Mutations in a nanobody designed against ferrous iron transport protein A

The target was ferrous iron transport protein A from Spirochaetota.

Target sequence: MSLEALEKGKRAVVARIEGGLYAREKLLELGVVPGVPVRKLQGGRNGTVLVEVLGSQVMIGHGLAAKVMLG

Starting nanobody, numbered sequentially along its chain: QVQLQESGGGLVQAGGSLRLSCAASGTISNIIFMGWYRQAPGKERELVAGITSSGKKLYADSVKSRFTISRDNAKNTVYLQMNSLKPEDTAVYYCAALKRGGSGDIYWGQGTQVTVSS

Modelled complex:
Amino acid sequence: MSLEALEKGKRAVVARIEGGLYAREKLLELGVVPGVPVRKLQGGRNGTVLVEVLGSQVMIGHGLAAKVMLG
Amino acid sequence: QVQLQESGGGLVQAGGSLRLSCAASGTISNIIFMGWYRQAPGKERELVAGITSSGKKLYADSVKSRFTISRDNAKNTVYLQMNSLKPEDTAVYYCAALKRGGSGDIYWGQGTQVTVSS
Repeated sequence: MSLEALEKGKRAVVARIEGGLYAREKLLELGVVPGVPVRKLQGGRNGTVLVEVLGSQVMIGHGLAAKVMLG
Repeated sequence: QVQLQESGGGLVQAGGSLRLSCAASGTISNIIFMGWYRQAPGKERELVAGITSSGKKLYADSVKSRFTISRDNAKNTVYLQMNSLKPEDTAVYYCAALKRGGSGDIYWGQGTQVTVSS
């Protein structure tokens, strides 16, 4: 299951980040790394997602959210 | 390939300090993230602290202000300074690295035990 597909209000732990160099480096800079809990605050399949991660709220584009695999 | 060697674990009384080290060797030029995870018995492995290739430092909320990650590029080594330790910090601590390319899987060290007595 990806962060894109996670239900609003639900929490999960990042299992891995798919995709290439840009996706991995961008997500790491936002605090989205394997083993980190995330909670989806807002966002749908076609829009940006708002997540809580490491005590901050961050906006993640739809394409990047689809590359975040949850455990 | 990347080899990660942890050291510095042990037994310490609550309120005390420990410093963990993780030396990276092998094919290390494309590492974009190094950090520390921990796993207590019966719990999932969780990120404790990490440092990106750009130098950004990341911390779990539970350790923020008590733990400090740092990197010595000359030695290809990351350190975790753990202060004001609590019994809840008891776990096996694993060094981890993520490479720029490949599957996106993490390279893991063998783990070092940290035990904080009350």

All structures and outcomes described here were computed rather than measured, and real binding may differ.

The first design combined T52->V + L98->R + S103->Y. In the starting binder, which served as the reference until a design surpassed it, T52 in CDR2 hydrogen-bonded to target E29 and touched target L28. In CDR3, L98 also touched L28, and the backbone of S103 bonded to target R24. Relative to the reference, these mutations were predicted to make a far poorer binder. No reliable binding arrangement emerged. A charge beside the nonpolar L28 may have been costly, but the three effects could not be separated.

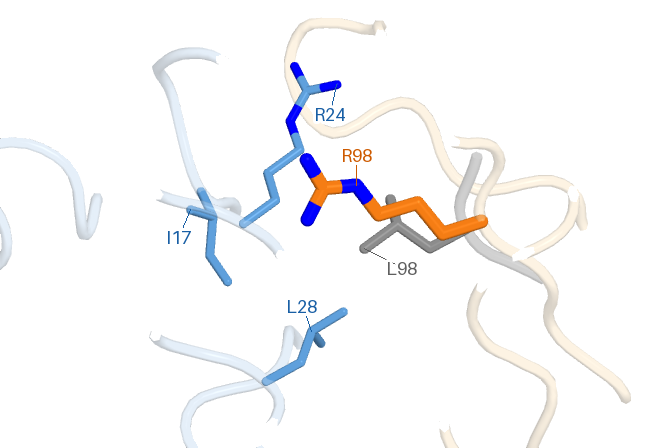
L98->R, laid onto the earlier design's pose, is shown with the old side chain gray, the new one orange, and target I17, R24 and L28 blue. Only one of the repeated predictions is pictured each time, with dashes for its possible hydrogen bonds; the discussion ignores those that don't recur across predictions.

L58->N changed a CDR2 leucine that rested against target G31 and L54. The predicted interface was far worse than that of the reference, and the binder's placement became uncertain. In this setting, a small polar amide apparently could not replace the leucine's nonpolar contact with the target's loops.

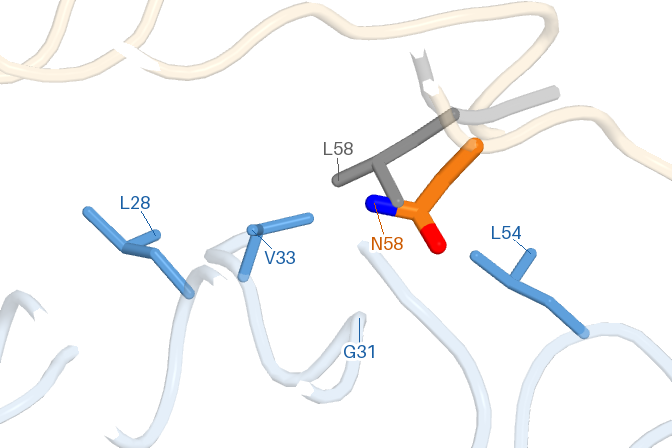
L58->N is shown with target L28, G31, V33 and L54.

K56->L replaced a CDR2 lysine that lay along target E29 and hydrogen-bonded to its backbone. With this mutation, the binder was expected to hold the target less firmly. Leucine still touched E29, but its side chain could not donate a hydrogen bond, and binder T52 and S54 also lost their bonds to that glutamate. Losing the whole polar network at once probably explained the decline.

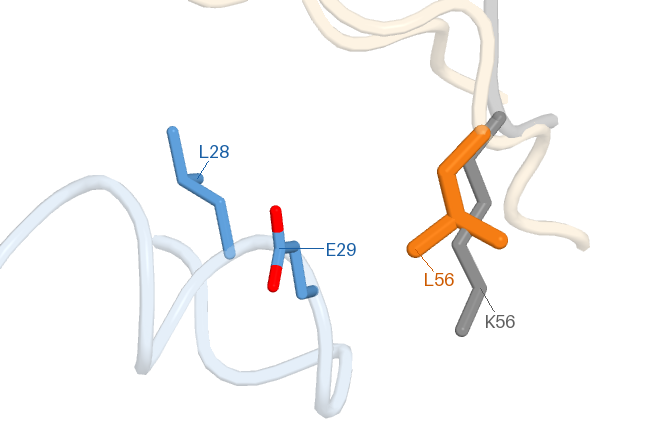
K56->L is shown beside target L28 and E29.

L58->Y put an aromatic ring in place of the leucine that met target G31 and L54. The result was a far poorer predicted binder than the reference. The complex could not be modelled with confidence, so the cause was unclear, though tyrosine may have been too bulky for the site.

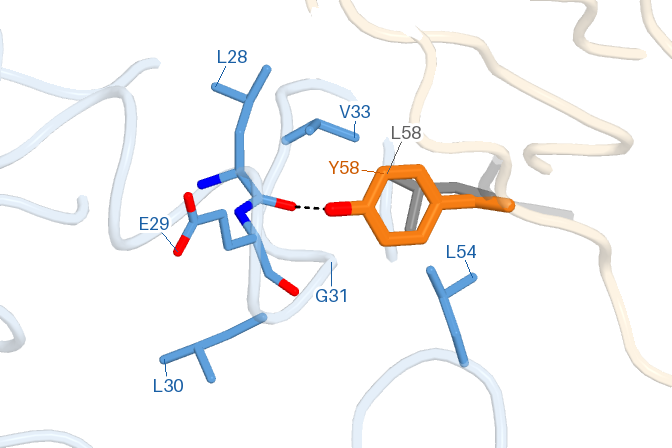
L58->Y is shown among target L28, E29, L30, G31, V33 and L54.

S103->Y, now on its own, changed the CDR3 serine whose backbone bonded to target R24. The computed interface was about equal to that of the reference. The bond disappeared and the tyrosine only grazed target R16 and R24, suggesting that this bond mattered little and that the tyrosine alone had not caused the first design's decline.

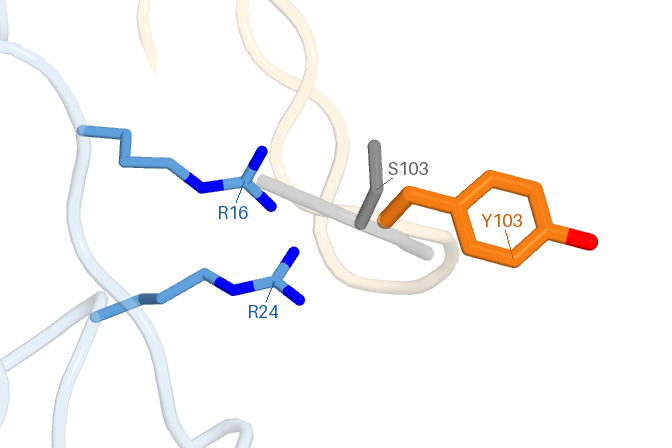
S103->Y is shown near target R16 and R24.

S54->H + K56->R + G104->L altered two CDR2 residues that hydrogen-bonded to target E29, along with a CDR3 glycine in faint contact with target R16 and R24. The binder was predicted to hold the target far less firmly, and it found no dependable position. All three replacements were larger, so crowding was plausible, but none could be singled out.

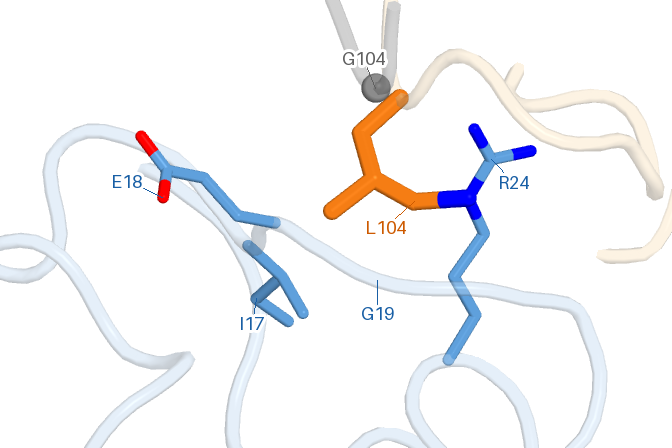
G104->L is shown with target I17, E18, G19 and R24.

S54->R replaced only the serine that bonded to target E29. Relative to the reference, it gave a roughly equivalent predicted binder. The arginine lay against E29 without forming a salt bridge, and this contact may have offset the lost hydrogen bond. Bringing opposite charges close together did not in itself secure a gain.

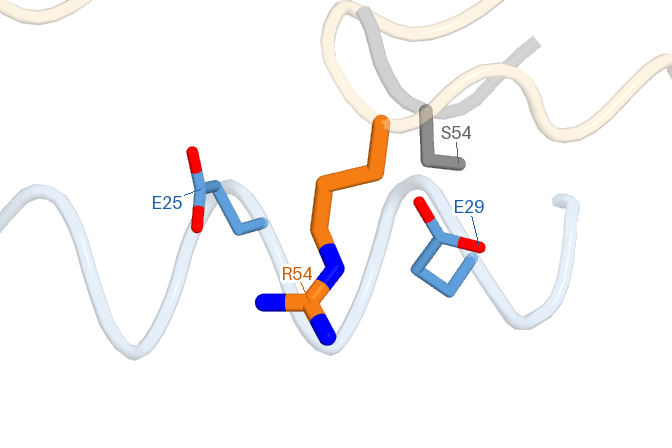
S54->R is shown beside target E25 and E29.

R100->E + S103->Y + D105->E reworked CDR3. Binder R100 had touched target L21 and formed a salt bridge with target E25, the backbones of R100 and S103 had bonded to target R24, and D105 had no lasting partner. The predicted interface was about as good as the reference's. E100 retained only the L21 contact, Y103 skimmed target R16, E105 stayed free, and binder K56 lost its bond to the E29 backbone. Tolerance of the charge reversal suggested that the salt bridge contributed little.

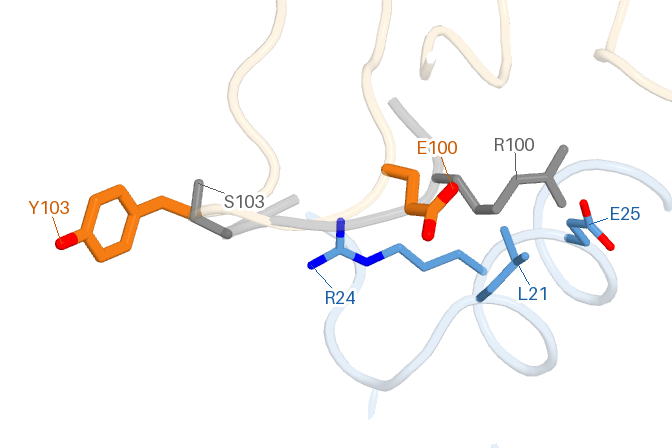
R100->E + S103->Y is shown with target L21, R24 and E25.

D105->E alone lengthened an acidic CDR3 side chain that had no consistent contact with the target. The binder was expected to hold the target about as firmly as before. The glutamate likewise found no partner, and a new bond from the backbone of binder K99 to target R24 brought no evident benefit.

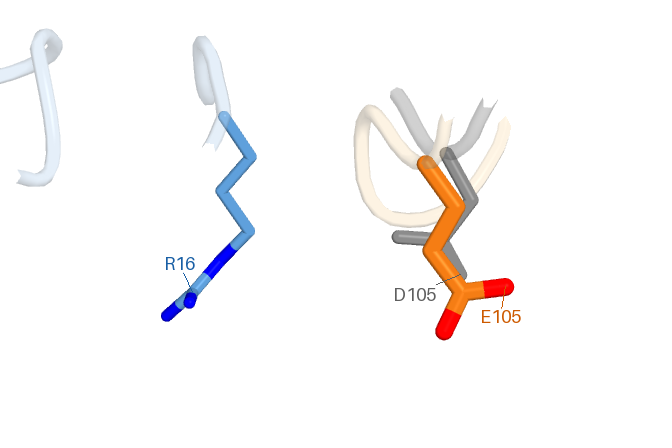
D105->E is shown with target R16.

L98->I exchanged the CDR3 leucine on target L28 for its isomer. This made a better predicted binder, and the design became the reference. I98 lay against target P34 instead, while binder T52 gained close contact with target E29. Branching nearer the backbone probably fitted this nonpolar patch better, with no change in size or charge.

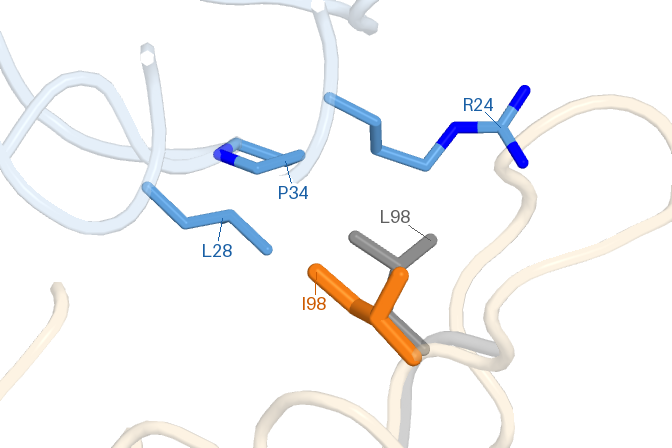
L98->I is shown with target R24, L28 and P34.

S103->E, made with I98 in place, put an acid where serine now only brushed target R24. The modelled interface was about level with that of the reference. Glutamate stayed just as marginal and made no salt bridge with the arginine, consistent with a position at the rim of the interface.

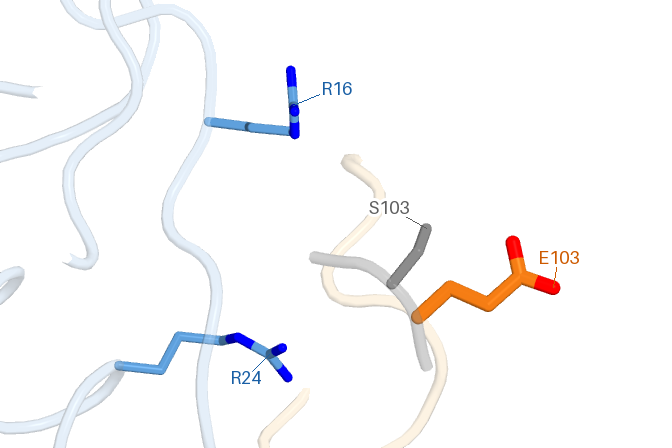
S103->E is shown near target R16 and R24.

F33->L + L58->I + I106->T changed a residue in each CDR. Binder F33 had rested on target L28 and V33, L58 on target G31, and I106 on target P34. The predicted hold on the target was far weaker, with no trustworthy arrangement of the complex. Reshaping several nonpolar contacts together may have undone the fit, though each mutation's share was unknown.

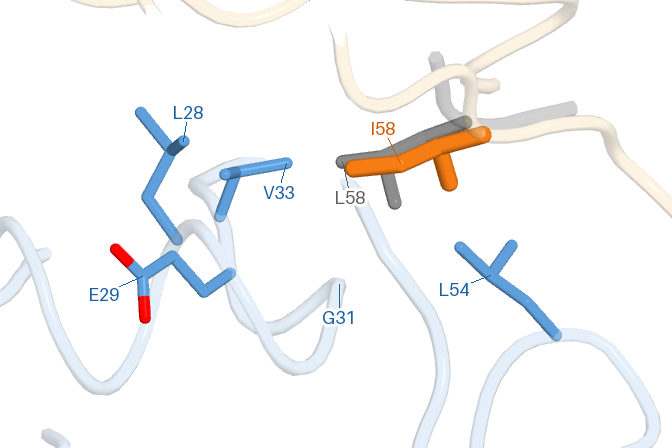
L58->I is shown with target L28, E29, G31, V33 and L54.

I32->T altered a CDR1 isoleucine that lay across R24, E25 and L28 on the target's helix. Relative to the reference, it made a poorer predicted binder. Threonine reached only L28. Binder F33 also parted from target V33, I98 from target P34, and G101 lost its bond to target R24, although binder R100 gained packing against E25. The larger, nonpolar isoleucine probably helped seat the neighboring residues as well as covering the helix.

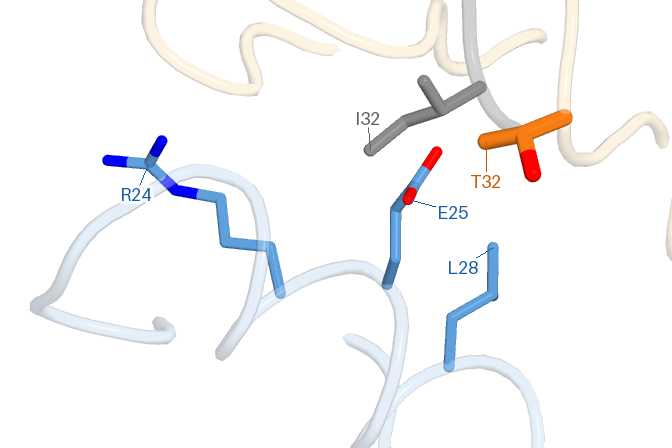
I32->T is shown beside target R24, E25 and L28.

I106->L moved the branch point of the CDR3 side chain that sat against target P34. The computed interface was better than that of the reference, and this design, carrying I98 and L106, took its place. L106 kept the proline contact, while binder I32 reached target L21 and I98 reached target L28. A backbone bond to target R24 was gained at binder S103 and lost at G101. The benefit seemed to come from better seating of the surrounding nonpolar residues.

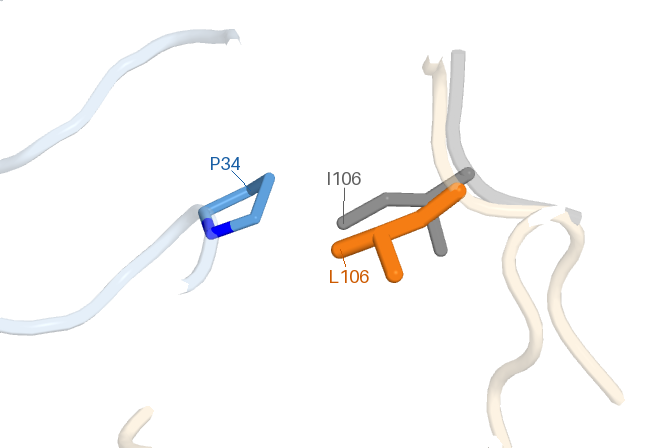
I106->L is shown beside target P34.

K99->L removed the charge from a CDR3 position with no stable target contact. The binder was predicted to hold the target about as firmly, and the reference was kept. Leucine lightly touched target R24, and the backbones of binder R100 and G101 gained bonds to that arginine. Target E25, however, lost its contact with binder I32 and its salt bridge with R100, so gains and losses may have cancelled.

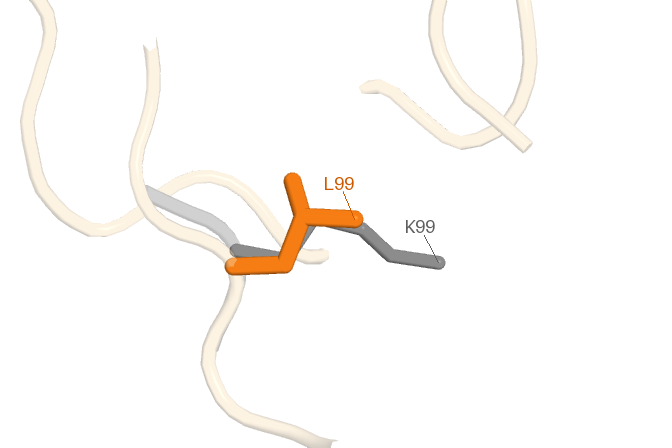
K99->L is shown with no target residue near enough to be drawn.

G104->D replaced the CDR3 glycine that just reached target R24. It yielded a poorer predicted binder than the reference. Aspartate made no lasting contact, and the salt bridge from binder R100 to target E25 disappeared. Earlier designs had lost that bridge without harm, so the contacts did not readily explain the result. The added charge may have disturbed the loop.

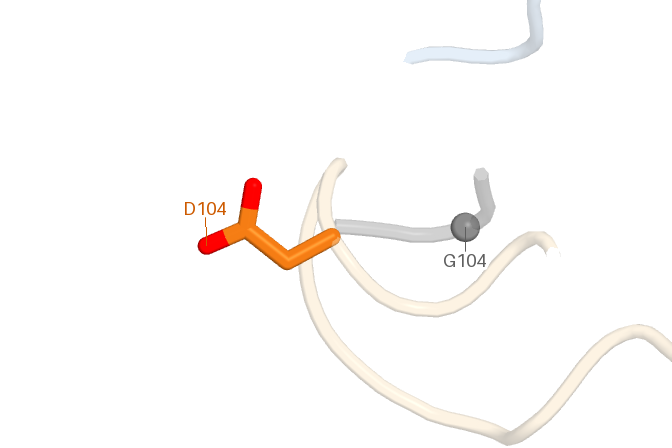
G104->D is shown with the old binder laid onto the new pose and no target residue within drawing range.

R100->Q neutralized the CDR3 arginine that touched target L21 and paired with target E25. The predicted interface roughly matched that of the reference. Glutamine kept the L21 contact and hydrogen-bonded to target R24, and binder S53 bonded to E25. Meanwhile binder I32 left L21 and E25, and T52 lost its bond to target E29. The polar contacts here again appeared exchangeable.

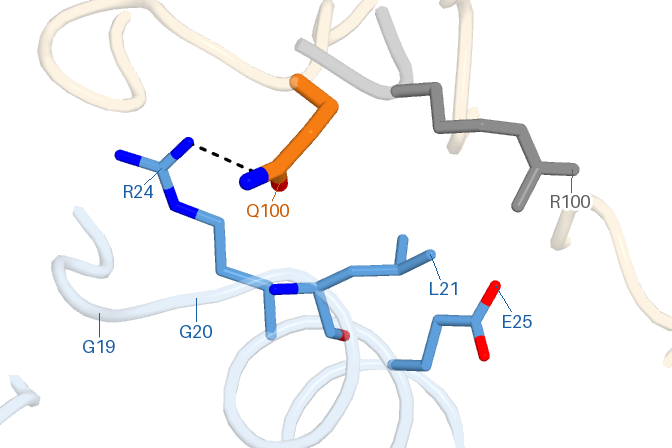
R100->Q is shown with target G19, G20, L21, R24 and E25.

L58->N + K99->L + G104->T changed the leucine on target G31 and L54, the unengaged lysine, and the glycine at the edge of target R24. With these mutations, the binder was predicted to hold the target more firmly, and the design became the reference. N58 kept the leucine's contacts and hydrogen-bonded to the backbone of target E29, while L99 only grazed R24. T104 lay against target I17 and R24 and bonded to the I17 backbone in a target strand. Binder D61 met target G55 and G101 regained its bond to R24, whereas I32 left target E25, and T52 and K56 lost their bonds to E29.

Earlier, L58->N alone had been strongly unfavorable in the starting binder, and K99->L alone had been neutral. A new anchor at T104, or the I98 and L106 already present, may have steadied the complex enough for asparagine to form its bond. No design isolated G104->T, however, so the gain belonged to the combination.

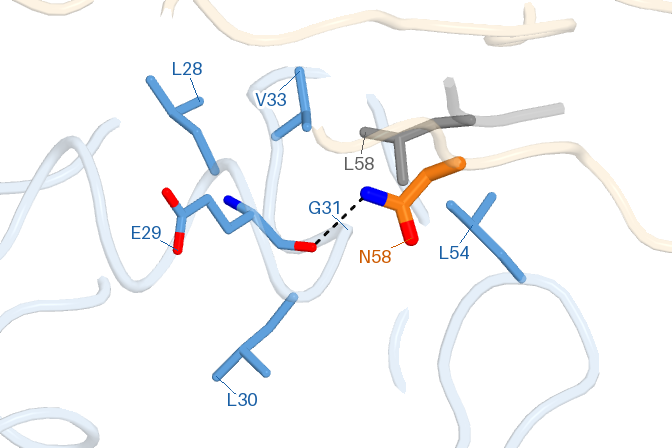
L58->N is shown among target L28, E29, L30, G31, V33 and L54.

G101->Y added a ring to the CDR3 glycine whose backbone bonded to target R24. Relative to the reference, it made an about equivalent predicted binder and was not retained. The bond was lost and tyrosine made only slight contact with R24, suggesting that this part of the loop had room for bulk but little use for it.

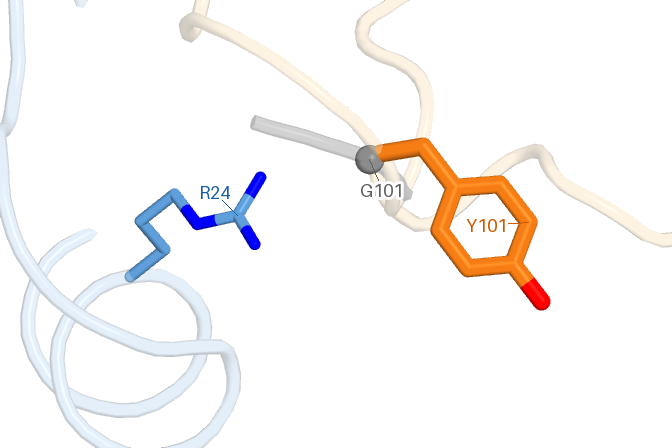
G101->Y is shown near target R24.

The best design overall carried L58->N + L98->I + K99->L + G104->T + I106->L. It was predicted to be a far better binder than the starting nanobody, and its interface was modelled with confidence.

Final sequence: QVQLQESGGGLVQAGGSLRLSCAASGTISNIIFMGWYRQAPGKERELVAGITSSGKKNYADSVKSRFTISRDNAKNTVYLQMNSLKPEDTAVYYCAAILRGGSTDLYWGQGTQVTVSS

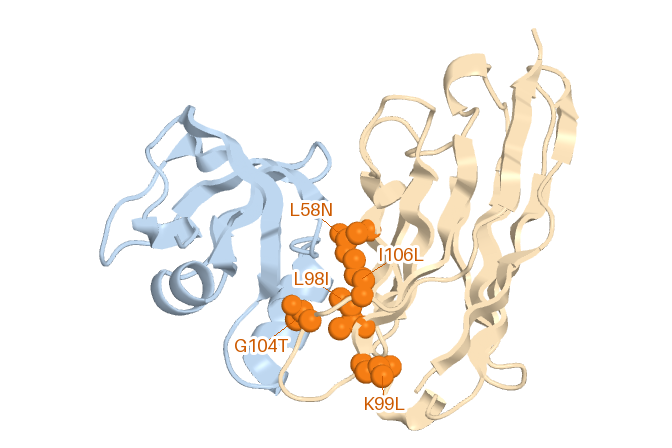
The whole final complex is shown with the target pale blue, the binder pale orange, and the side chains that differ from the start as orange spheres.

Against this target, the predictions favored close nonpolar cover of target L21, L28, V33 and P34, supplied by binder I32, F33, I98 and L106. Shape mattered, with isoleucine preferred at 98 and leucine at 106. The binder's framework also took part, with L47 against target V33, V36 and L54, and Y37 bonded to the P34 backbone, though neither was varied.

Around this center, the predictions favored keeping binder T52, S54 and K56 at target E29, with some hydrogen bonding to it preserved. Compact polar side chains that reached the target's backbone, N58 and T104, were favored within the final combination; outside it, leucine was the safer residue at 58. Binder positions 100, 101, 103 and 105 tolerated the changes tried, and charges added near target R24 or E29 brought no gain. The choices to avoid were threonine at 32, leucine at 56, tyrosine at 58, aspartate at 104, and changing the nonpolar residues at 33, 58 and 106 all at once.